Reading a nanobody interface on a MerR family regulator

The starting design is a nanobody, a single antibody domain, modelled against a MerR family transcriptional regulator from Staphylococcus. All structures and binding effects described here are computed, not measured.

Target sequence: MKKYSIQEVSEMKHISKSKLRYYEKHGLLMNIERNANNQRVYSETDIEIISLIQCLSLLNMPLKKIKYYVEQLNENKAQISDVLEAHLKVLKAEKDIIEMRIDVIEERLHRAKKTI

Starting nanobody: EVQLVESGGGLVQPGGSLTLSCAASGFKFVFANMAWYRQAPGKKRELVAGIDFLGSTIYMDSVKGRFTISRDNAKNSVYLQMNSLRAEDTAVYYCARVTRLSLRGGEVYHWGQGTLVTVSS

Predicted complex (target, then binder):
């Protein structure tokens, strides 16, 4: 199986080397191998997990939740649909809160703009 | 070792249907992007359909509405349902593990050995 350097992964995934090290330090990327020169080498599966982390982060999922779900998926304890459905519920709840806040501002603007 | 084993190819009449299957092993399928490619005699291998790890799909224009790609993570399998088959669909079909979904094609990590589909009256 082909292995990739940190530079190659950084270029392929448009992600900084420091962010890759950060993911490893915080347990989102586990068991990253080292070559004979003690340099990080990434598998195809590691790159696929990086893509999943990037996708969930774009959906505004907190890194602690991303770590949890990557672990659950890797252990076959969850399905992708379960992860997405759970986060959809969170996003819908946030949408409702934002809509309430917008309504409050609109009402206050309406009152402020009343003249005579 | 990574293996991609296709099945379901064969001879079919125009307007007929076939289901191709691909059984995968040797990697964590749940994280993978998968695709079907085909190669007709004398032509370049071309992407037919792809499905990413989230279940999102892409199709080449000539097969949209006729072909459906799907995956079953519990069975480590990807499928291609082919309906309304035409003579131009005659090709060897390859299962592939791909870097990303792209109609222009991305790099392929692993190829299957292929299964022949012949559409002839």
């Amino acid at each position: 199986m082909k292995k990739y350097s940190i530079q190659e992964v950084s270029e392929m995934k448009h992600i900084s080397k420091s962010k890759l090290r950060y993911y490893e330090k915080h347990g989102l990327l586990m068991n990253i191998e080292r070559n004979a020169n003690n340099q990080r080498v990434y598998s195809e599966t590691d790159i696929e997990i990086i893509s999943l982390i990037q996708c969930l982060s774009l959906l505004n999922m907190p890194l602690k939740k991303i770590k949890y779900y990557v672990e659950q998926l890797n252990e076959n304890k969850a399905q992708i649909s379960d992860v997405l459905e759970a986060h959809l519920k969170v996003l819908k709840a946030e949408k409702d809160i934002i809509e309430m806040r917008i309504d409050v501002i609109e009402e206050r603007l309406h009152r402020a703009k009343k003249t005579i | 070792e990574v293996q991609l084993v296709e099945s379901g190819g064969g001879l079919v009449q125009p307007g007929g249907s076939l289901t191709l299957s691909c059984a995968a092993s040797g990697f964590k399928f749940v994280f993978a992007n998968m695709a079907w490619y085909r190669q007709a005699p004398g032509k370049k291998r071309e992407l037919v359909a792809g499905i990413d790890f989230l279940g999102s799909t892409i199709y080449m224009d000539s097969v949209k509405g006729r072909f459906t790609i799907s995956r079953d993570n519990a069975k480590n399998s990807v499928y291609l349902q082919m309906n309304s088959l035409r003579a131009e669909d005659t090709a060897v079909y390859y299962c592939a593990r791909v870097t990303r979904l792209s109609l222009r094609g991305g790099e392929v990590y692993h190829w299957g050995q292929g299964t022949l589909v012949t559409v002839s009256s």

Residues are numbered sequentially along each chain, without an antibody numbering scheme. All three of the nanobody's binding loops meet a largely helical surface of the target. In CDR1, K28 lies against target T45, V30 against target L73, and F31 among target I49, L52, L73 and N74. In CDR2, F53 covers target S51 and L52, while L54 meets target C55. In CDR3, R97 forms a hydrogen bond to target T45 and a salt bridge with target E48, and Y109 rests on target Y4 and E44. Framework residue V2 touches target M1.

Each round mutates the parent sequence, meaning the best nanobody so far, and is judged against it.

1. The first round changes F to L at position 31, V to I at position 98 and L to P at position 101. F31 sits in the mostly hydrophobic patch around target L52 and L73, while the two CDR3 residues have no lasting target contact. Computed binding goes down sharply, and the parent stays. The variant has no reliable placement on the target. Losing the ring could be responsible, as could a proline reshaping CDR3, but this round cannot separate the mutations.

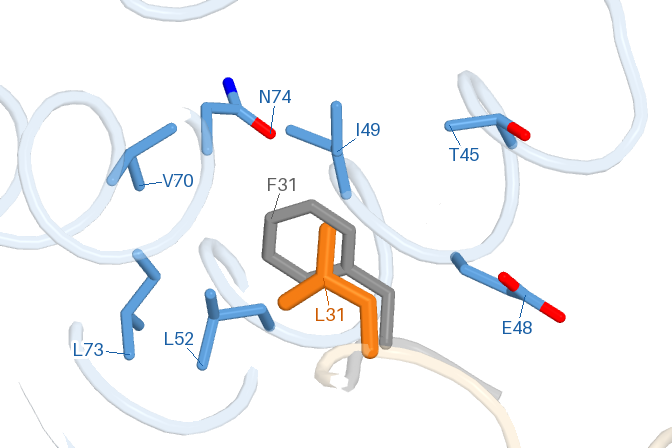
F to L at position 31, with the old side chain in gray, the new one in orange, and target residues including I49, L52, L73 and N74 in blue. In every panel, a dashed line is a polar contact in that particular model; the text follows the consensus of the predictions, so the two can differ.

2. Next comes F to I at position 31 alone, replacing the ring that touches target I49, L52, L73 and N74. The result is a large predicted loss, with no dependable bound structure. Isoleucine is hydrophobic too, but smaller and branched close to the backbone, so greasiness alone seems insufficient for this patch.

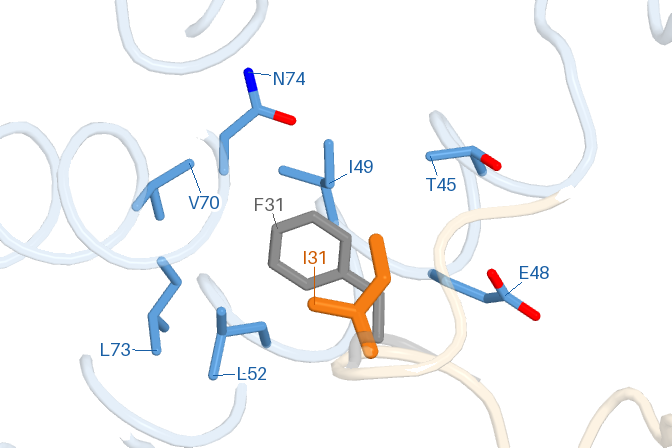
F to I at position 31, overlaid on the parent's pose beside target I49, L52, L73 and N74.

3. This round combines I to A at position 58 in CDR2 with S to E at position 102 and R to S at position 104 in CDR3. None of the old residues holds a steady contact with the target. The set is predicted to be harmless but no improvement, and is not kept. The replacements also stay clear of the target, which probably explains why the changes in size and charge matter so little.

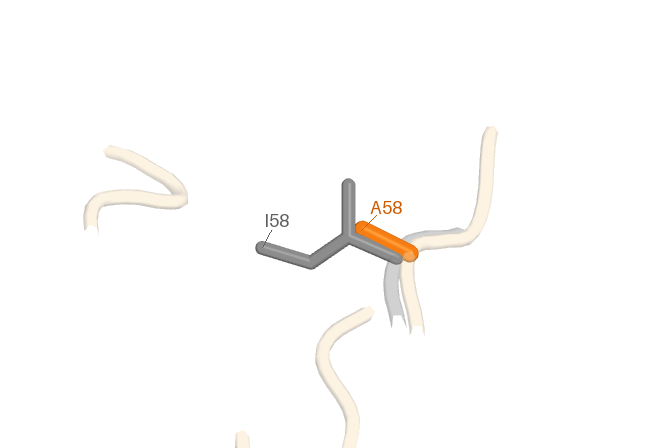
I to A at position 58, with no target residue near enough to be drawn.

4. The mutation is H to V at position 110, a CDR3 residue that only grazes target E44. It is strongly disfavored by the calculation, which cannot place the variant with confidence. So light a contact does not explain so large an effect. The histidine may help shape the loop, or a polar side chain may better suit the nearby glutamate.

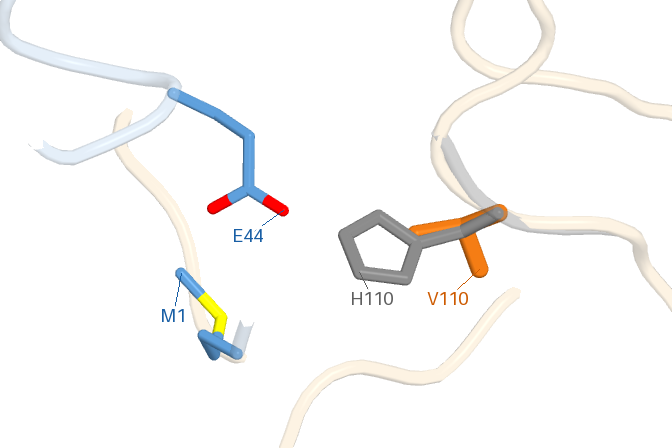
H to V at position 110, superimposed on the parent's pose near target M1 and E44.

5. Three mutations arrive together: F to N at position 31, R to H at position 97 and Y to K at position 109. In the parent, F31 occupies the hydrophobic patch, R97 bonds to target T45 and E48, and Y109 leans on target Y4 and E44. The modelled interface deteriorates severely, leaving no trustworthy contacts to inspect. Removing two aromatic rings and the arginine of a salt bridge plausibly takes away several supports at once, though their shares are unknown.

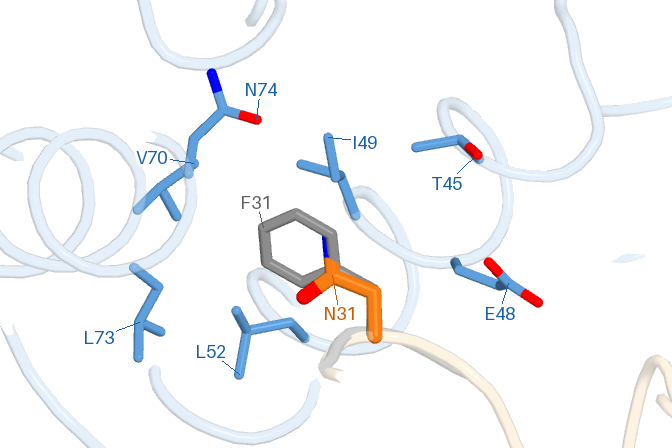
F to N at position 31, set onto the parent's pose among target I49, L52, L73 and N74.

6. A to G at position 32 removes a CDR1 methyl group that brushes target E48. Computed binding is essentially unchanged, so the parent keeps its alanine. Glycine makes the same marginal contact, suggesting that the methyl contributes little.

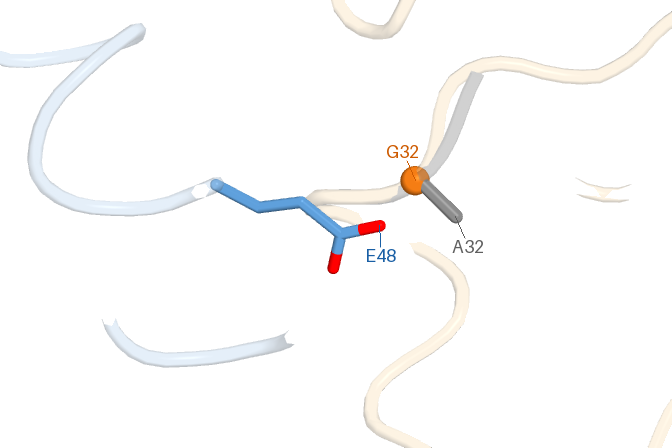
A to G at position 32, next to target E48.

7. This round makes K to Q at position 28, F to Y at position 31 and F to M at position 53. The old residues touch target T45, the patch around target L73, and target S51 and L52, respectively. The combination is predicted to be very harmful, and no convincing complex emerges. Tyrosine's hydroxyl may be hard to accommodate in a hydrophobic site, but either of the other mutations could also be responsible.

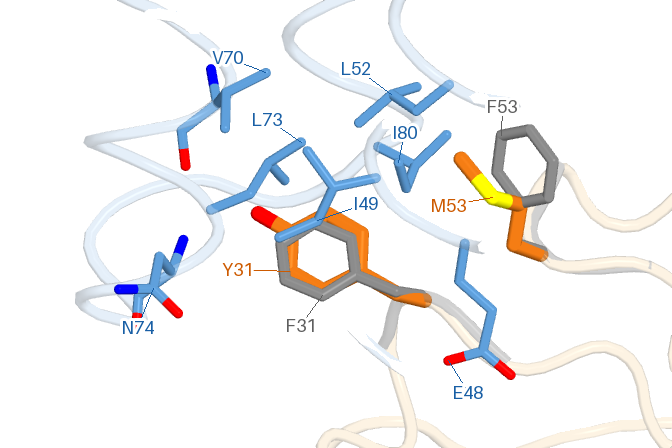
F to Y at position 31 and F to M at position 53, overlaid on the parent's pose with target I49, L52, L73 and I80.

8. F to N at position 53 puts a small polar amide in place of the ring covering target S51 and L52. Computed binding falls steeply, and the nanobody's position becomes uncertain. A likely reason is that asparagine cannot supply the nonpolar surface that target L52 favors.

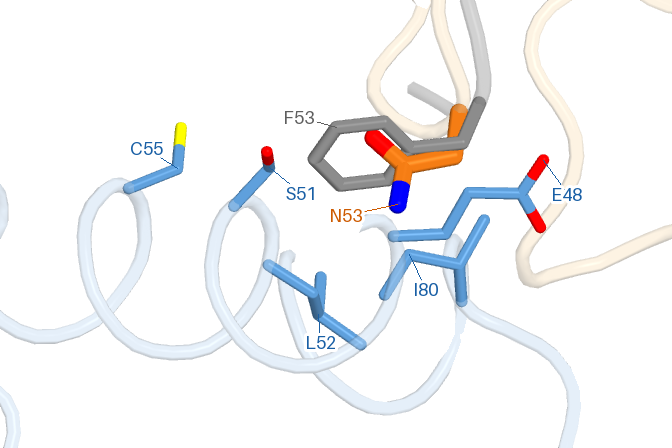
F to N at position 53, near target S51, L52, C55 and I80.

9. Here the mutations are K to I at position 28, F to Y at position 31 and F to L at position 53. They again alter the residues facing target T45, the hydrophobic patch and target S51. The calculation strongly disfavors the set and settles on no reliable arrangement. Tyrosine at position 31 is shared with round 7, which makes it a suspect, although neither round isolates it.

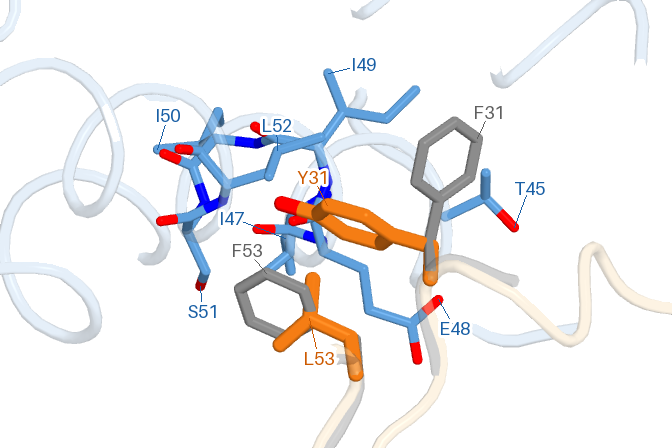
F to Y at position 31 and F to L at position 53, placed on the parent's pose beside target E48, I49, S51 and L52.

10. F to L at position 31 now appears alone, changing the side chain nestled among target I49, L52, L73 and N74. A large predicted loss follows, again without a credible pose. This mutation is therefore enough to produce a result like that of round 1. With both leucine and isoleucine disfavored, the patch appears to need the breadth and flatness of the phenyl ring.

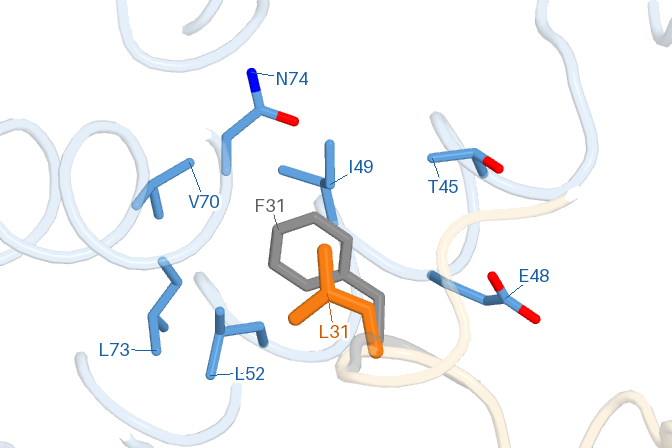
F to L at position 31, superimposed on the parent's pose with target I49, L52, L73 and N74.

11. CDR3 receives T to P at position 99, L to V at position 101 and Y to W at position 109. Of the old residues, only Y109 consistently touches the target, at Y4 and E44. The result is a large predicted gain, and this variant becomes the parent sequence. W109 keeps those contacts, extends to target I47 and E48, and forms a hydrogen bond to target Y4. Nanobody R97 adds a salt bridge to target E44, while nanobody E107 gains a salt bridge to target K2 and a hydrogen bond to target Y4. The larger indole ring plausibly fills this surface better, and proline may steady the loop, but the credit belongs to the three mutations together.

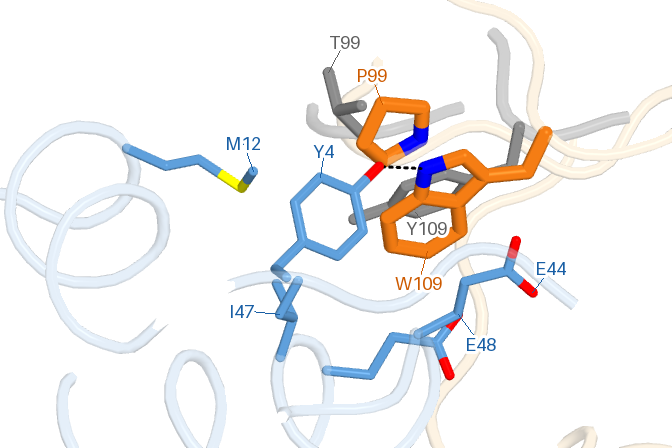
Y to W at position 109 and T to P at position 99, with target Y4, E44, I47 and E48.

12. K to R at position 28 keeps the positive charge on the residue lying against target T45. Computed binding drops far below that of the new parent, and no pose can be trusted. The known contacts offer no clear explanation, though arginine's broader tip may fit poorly here.

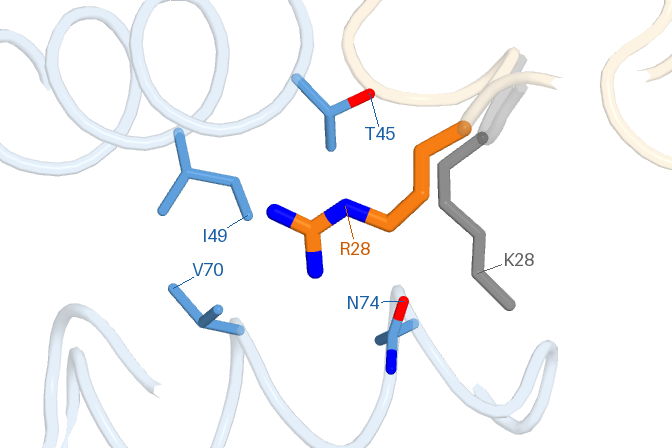
K to R at position 28, overlaid on the parent's pose near target T45, I49, V70 and N74.

13. K to T at position 28 gives the same neighbor of target T45 a short, uncharged side chain. The predicted effect is neutral, and lysine stays. Threonine makes only glancing contact with target T45, E48 and N74. The charge thus seems dispensable, which points toward size or shape as arginine's difficulty.

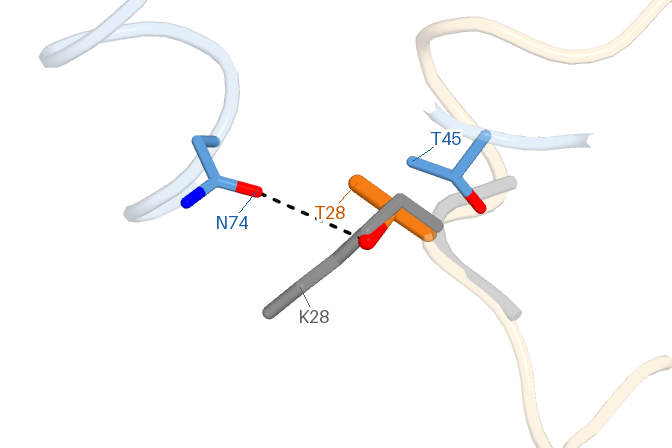
K to T at position 28, beside target T45 and N74.

14. F to L at position 53 replaces a ring that, in the current parent, touches target S51, L52 and C55. Computed binding holds about level, and the mutation is not carried forward. L53 retains only the contact with target L52. Elsewhere, nanobody L54 reaches target I80, and R97 loses its hydrogen bond to target T45. Compared with asparagine, tried on the earlier parent, leucine probably preserves enough hydrophobic cover.

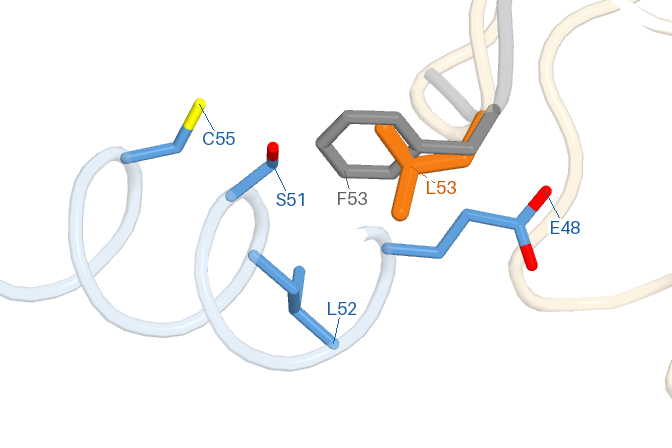
F to L at position 53, with target E48, S51, L52 and C55.

15. V to M at position 30 lengthens the side chain resting on target L73. The calculation shows no real preference, so valine remains. Methionine touches the same leucine, and nanobody F53 gains contact with target I80, but K28 and R97 both let go of target T45. The extra length finds no new partner, and the shifts elsewhere may cancel out.

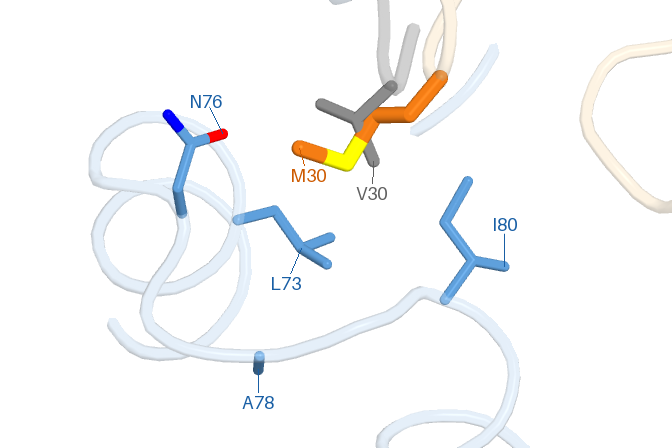
V to M at position 30, near target L73, N76, A78 and I80.

16. This round combines F to A at position 27, F to W at position 53 and R to P at position 97. F27 has no persistent target contact, F53 covers target S51, L52 and C55, and R97 bonds to target E44, T45 and E48. The modelled interface deteriorates greatly, with no well-defined placement. Proline cannot replace arginine's salt bridges, tryptophan may crowd its site, and alanine may leave CDR1 less supported. Any of these could contribute.

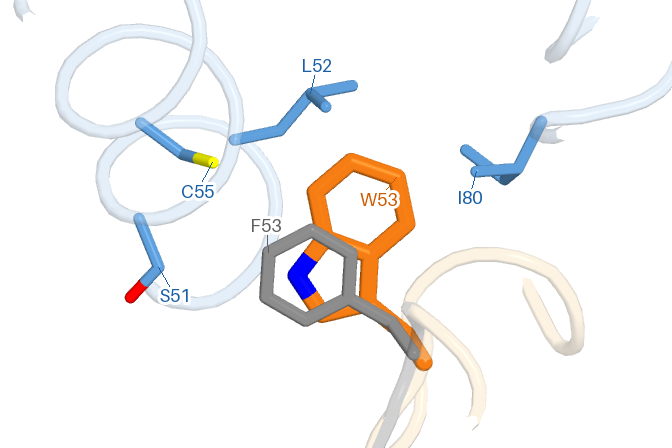
F to W at position 53, set onto the parent's pose beside target S51, L52, C55 and I80.

17. L to Y at position 54 puts an aromatic ring where leucine meets target C55. This gives a clear predicted loss, and the parent is retained. Tyrosine keeps that contact and also reaches target I80 and L84, while nanobody W109 no longer nestles against target Y4. Perhaps the bulkier residue shifts the nanobody, gaining contact at one edge at the expense of the other.

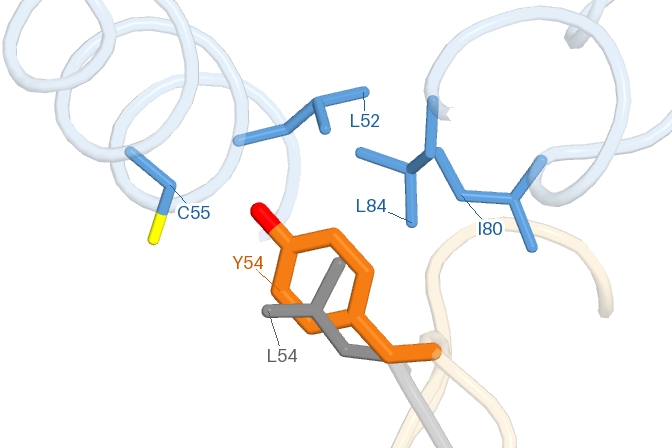
L to Y at position 54, with target L52, C55, I80 and L84.

18. L to R at position 103 places a charge on a CDR3 residue with no steady target contact. Computed binding goes up, and the mutation joins the parent sequence. Arginine makes no lasting contact either, and nanobody R97 loses its hydrogen bond to target T45, so the contacts do not explain the gain. An effect on loop shape or longer-range electrostatics is possible.

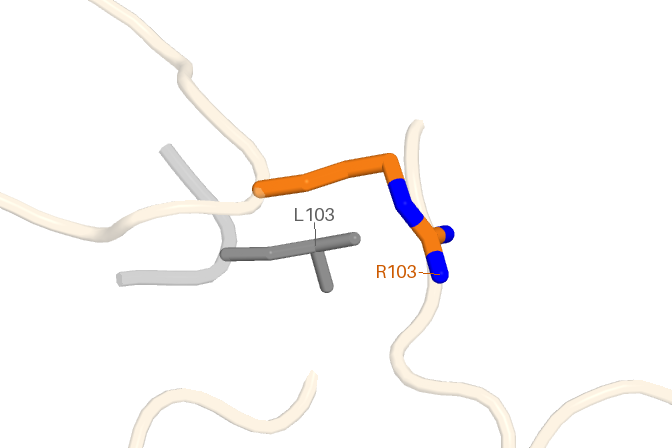
L to R at position 103, with no target residue close enough to appear.

The best design overall comes from round 18. It carries T to P at position 99, L to V at position 101, L to R at position 103 and Y to W at position 109. Its predicted binding is far better than that of the starting design, and its interface is modelled with moderate confidence.

Final nanobody: EVQLVESGGGLVQPGGSLTLSCAASGFKFVFANMAWYRQAPGKKRELVAGIDFLGSTIYMDSVKGRFTISRDNAKNSVYLQMNSLRAEDTAVYYCARVPRVSRRGGEVWHWGQGTLVTVSS

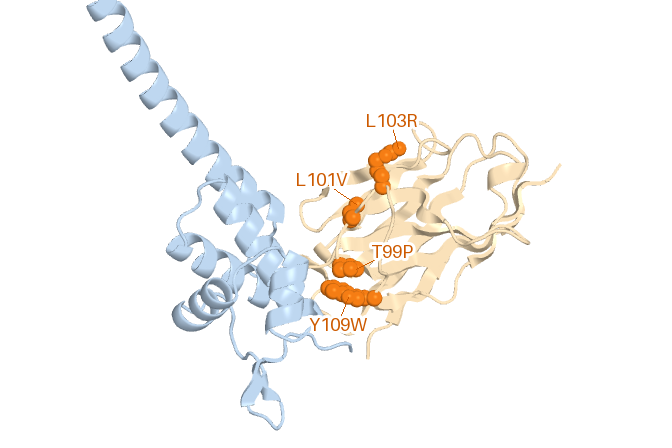
The whole final complex, with the target in pale blue, the nanobody in pale orange and the side chains that differ from the start as orange spheres.

What does this target want from a binder? On the hydrophobic patch around target I49, L52 and L73, the predictions favor phenylalanine at nanobody position 31. Beside it, they favor a nonpolar side chain at position 53, where phenylalanine and leucine fare similarly. Position 30 accepts valine or methionine, and position 28 accepts lysine or threonine. In the final model, K28 also forms a hydrogen bond to the backbone of target N74.

Around the acidic target residues E44 and E48, the predictions favor arginine at position 97 to pair with both, and histidine at position 110, which ends up hydrogen bonded to target E44. They favor tryptophan at position 109 spanning target Y4 and I47, at least in the company of nanobody P99 and V101, with nanobody E107 reaching target K2 and Y4. Arginine is also preferred to leucine at position 103, despite making no steady contact.

The predictions argue against leucine or isoleucine at position 31, asparagine at 53, arginine at 28, tyrosine at 54 and valine at 110. On this surface, a chemically similar substitution can carry a large predicted cost, and a side chain that touches more of the target can still lower computed binding.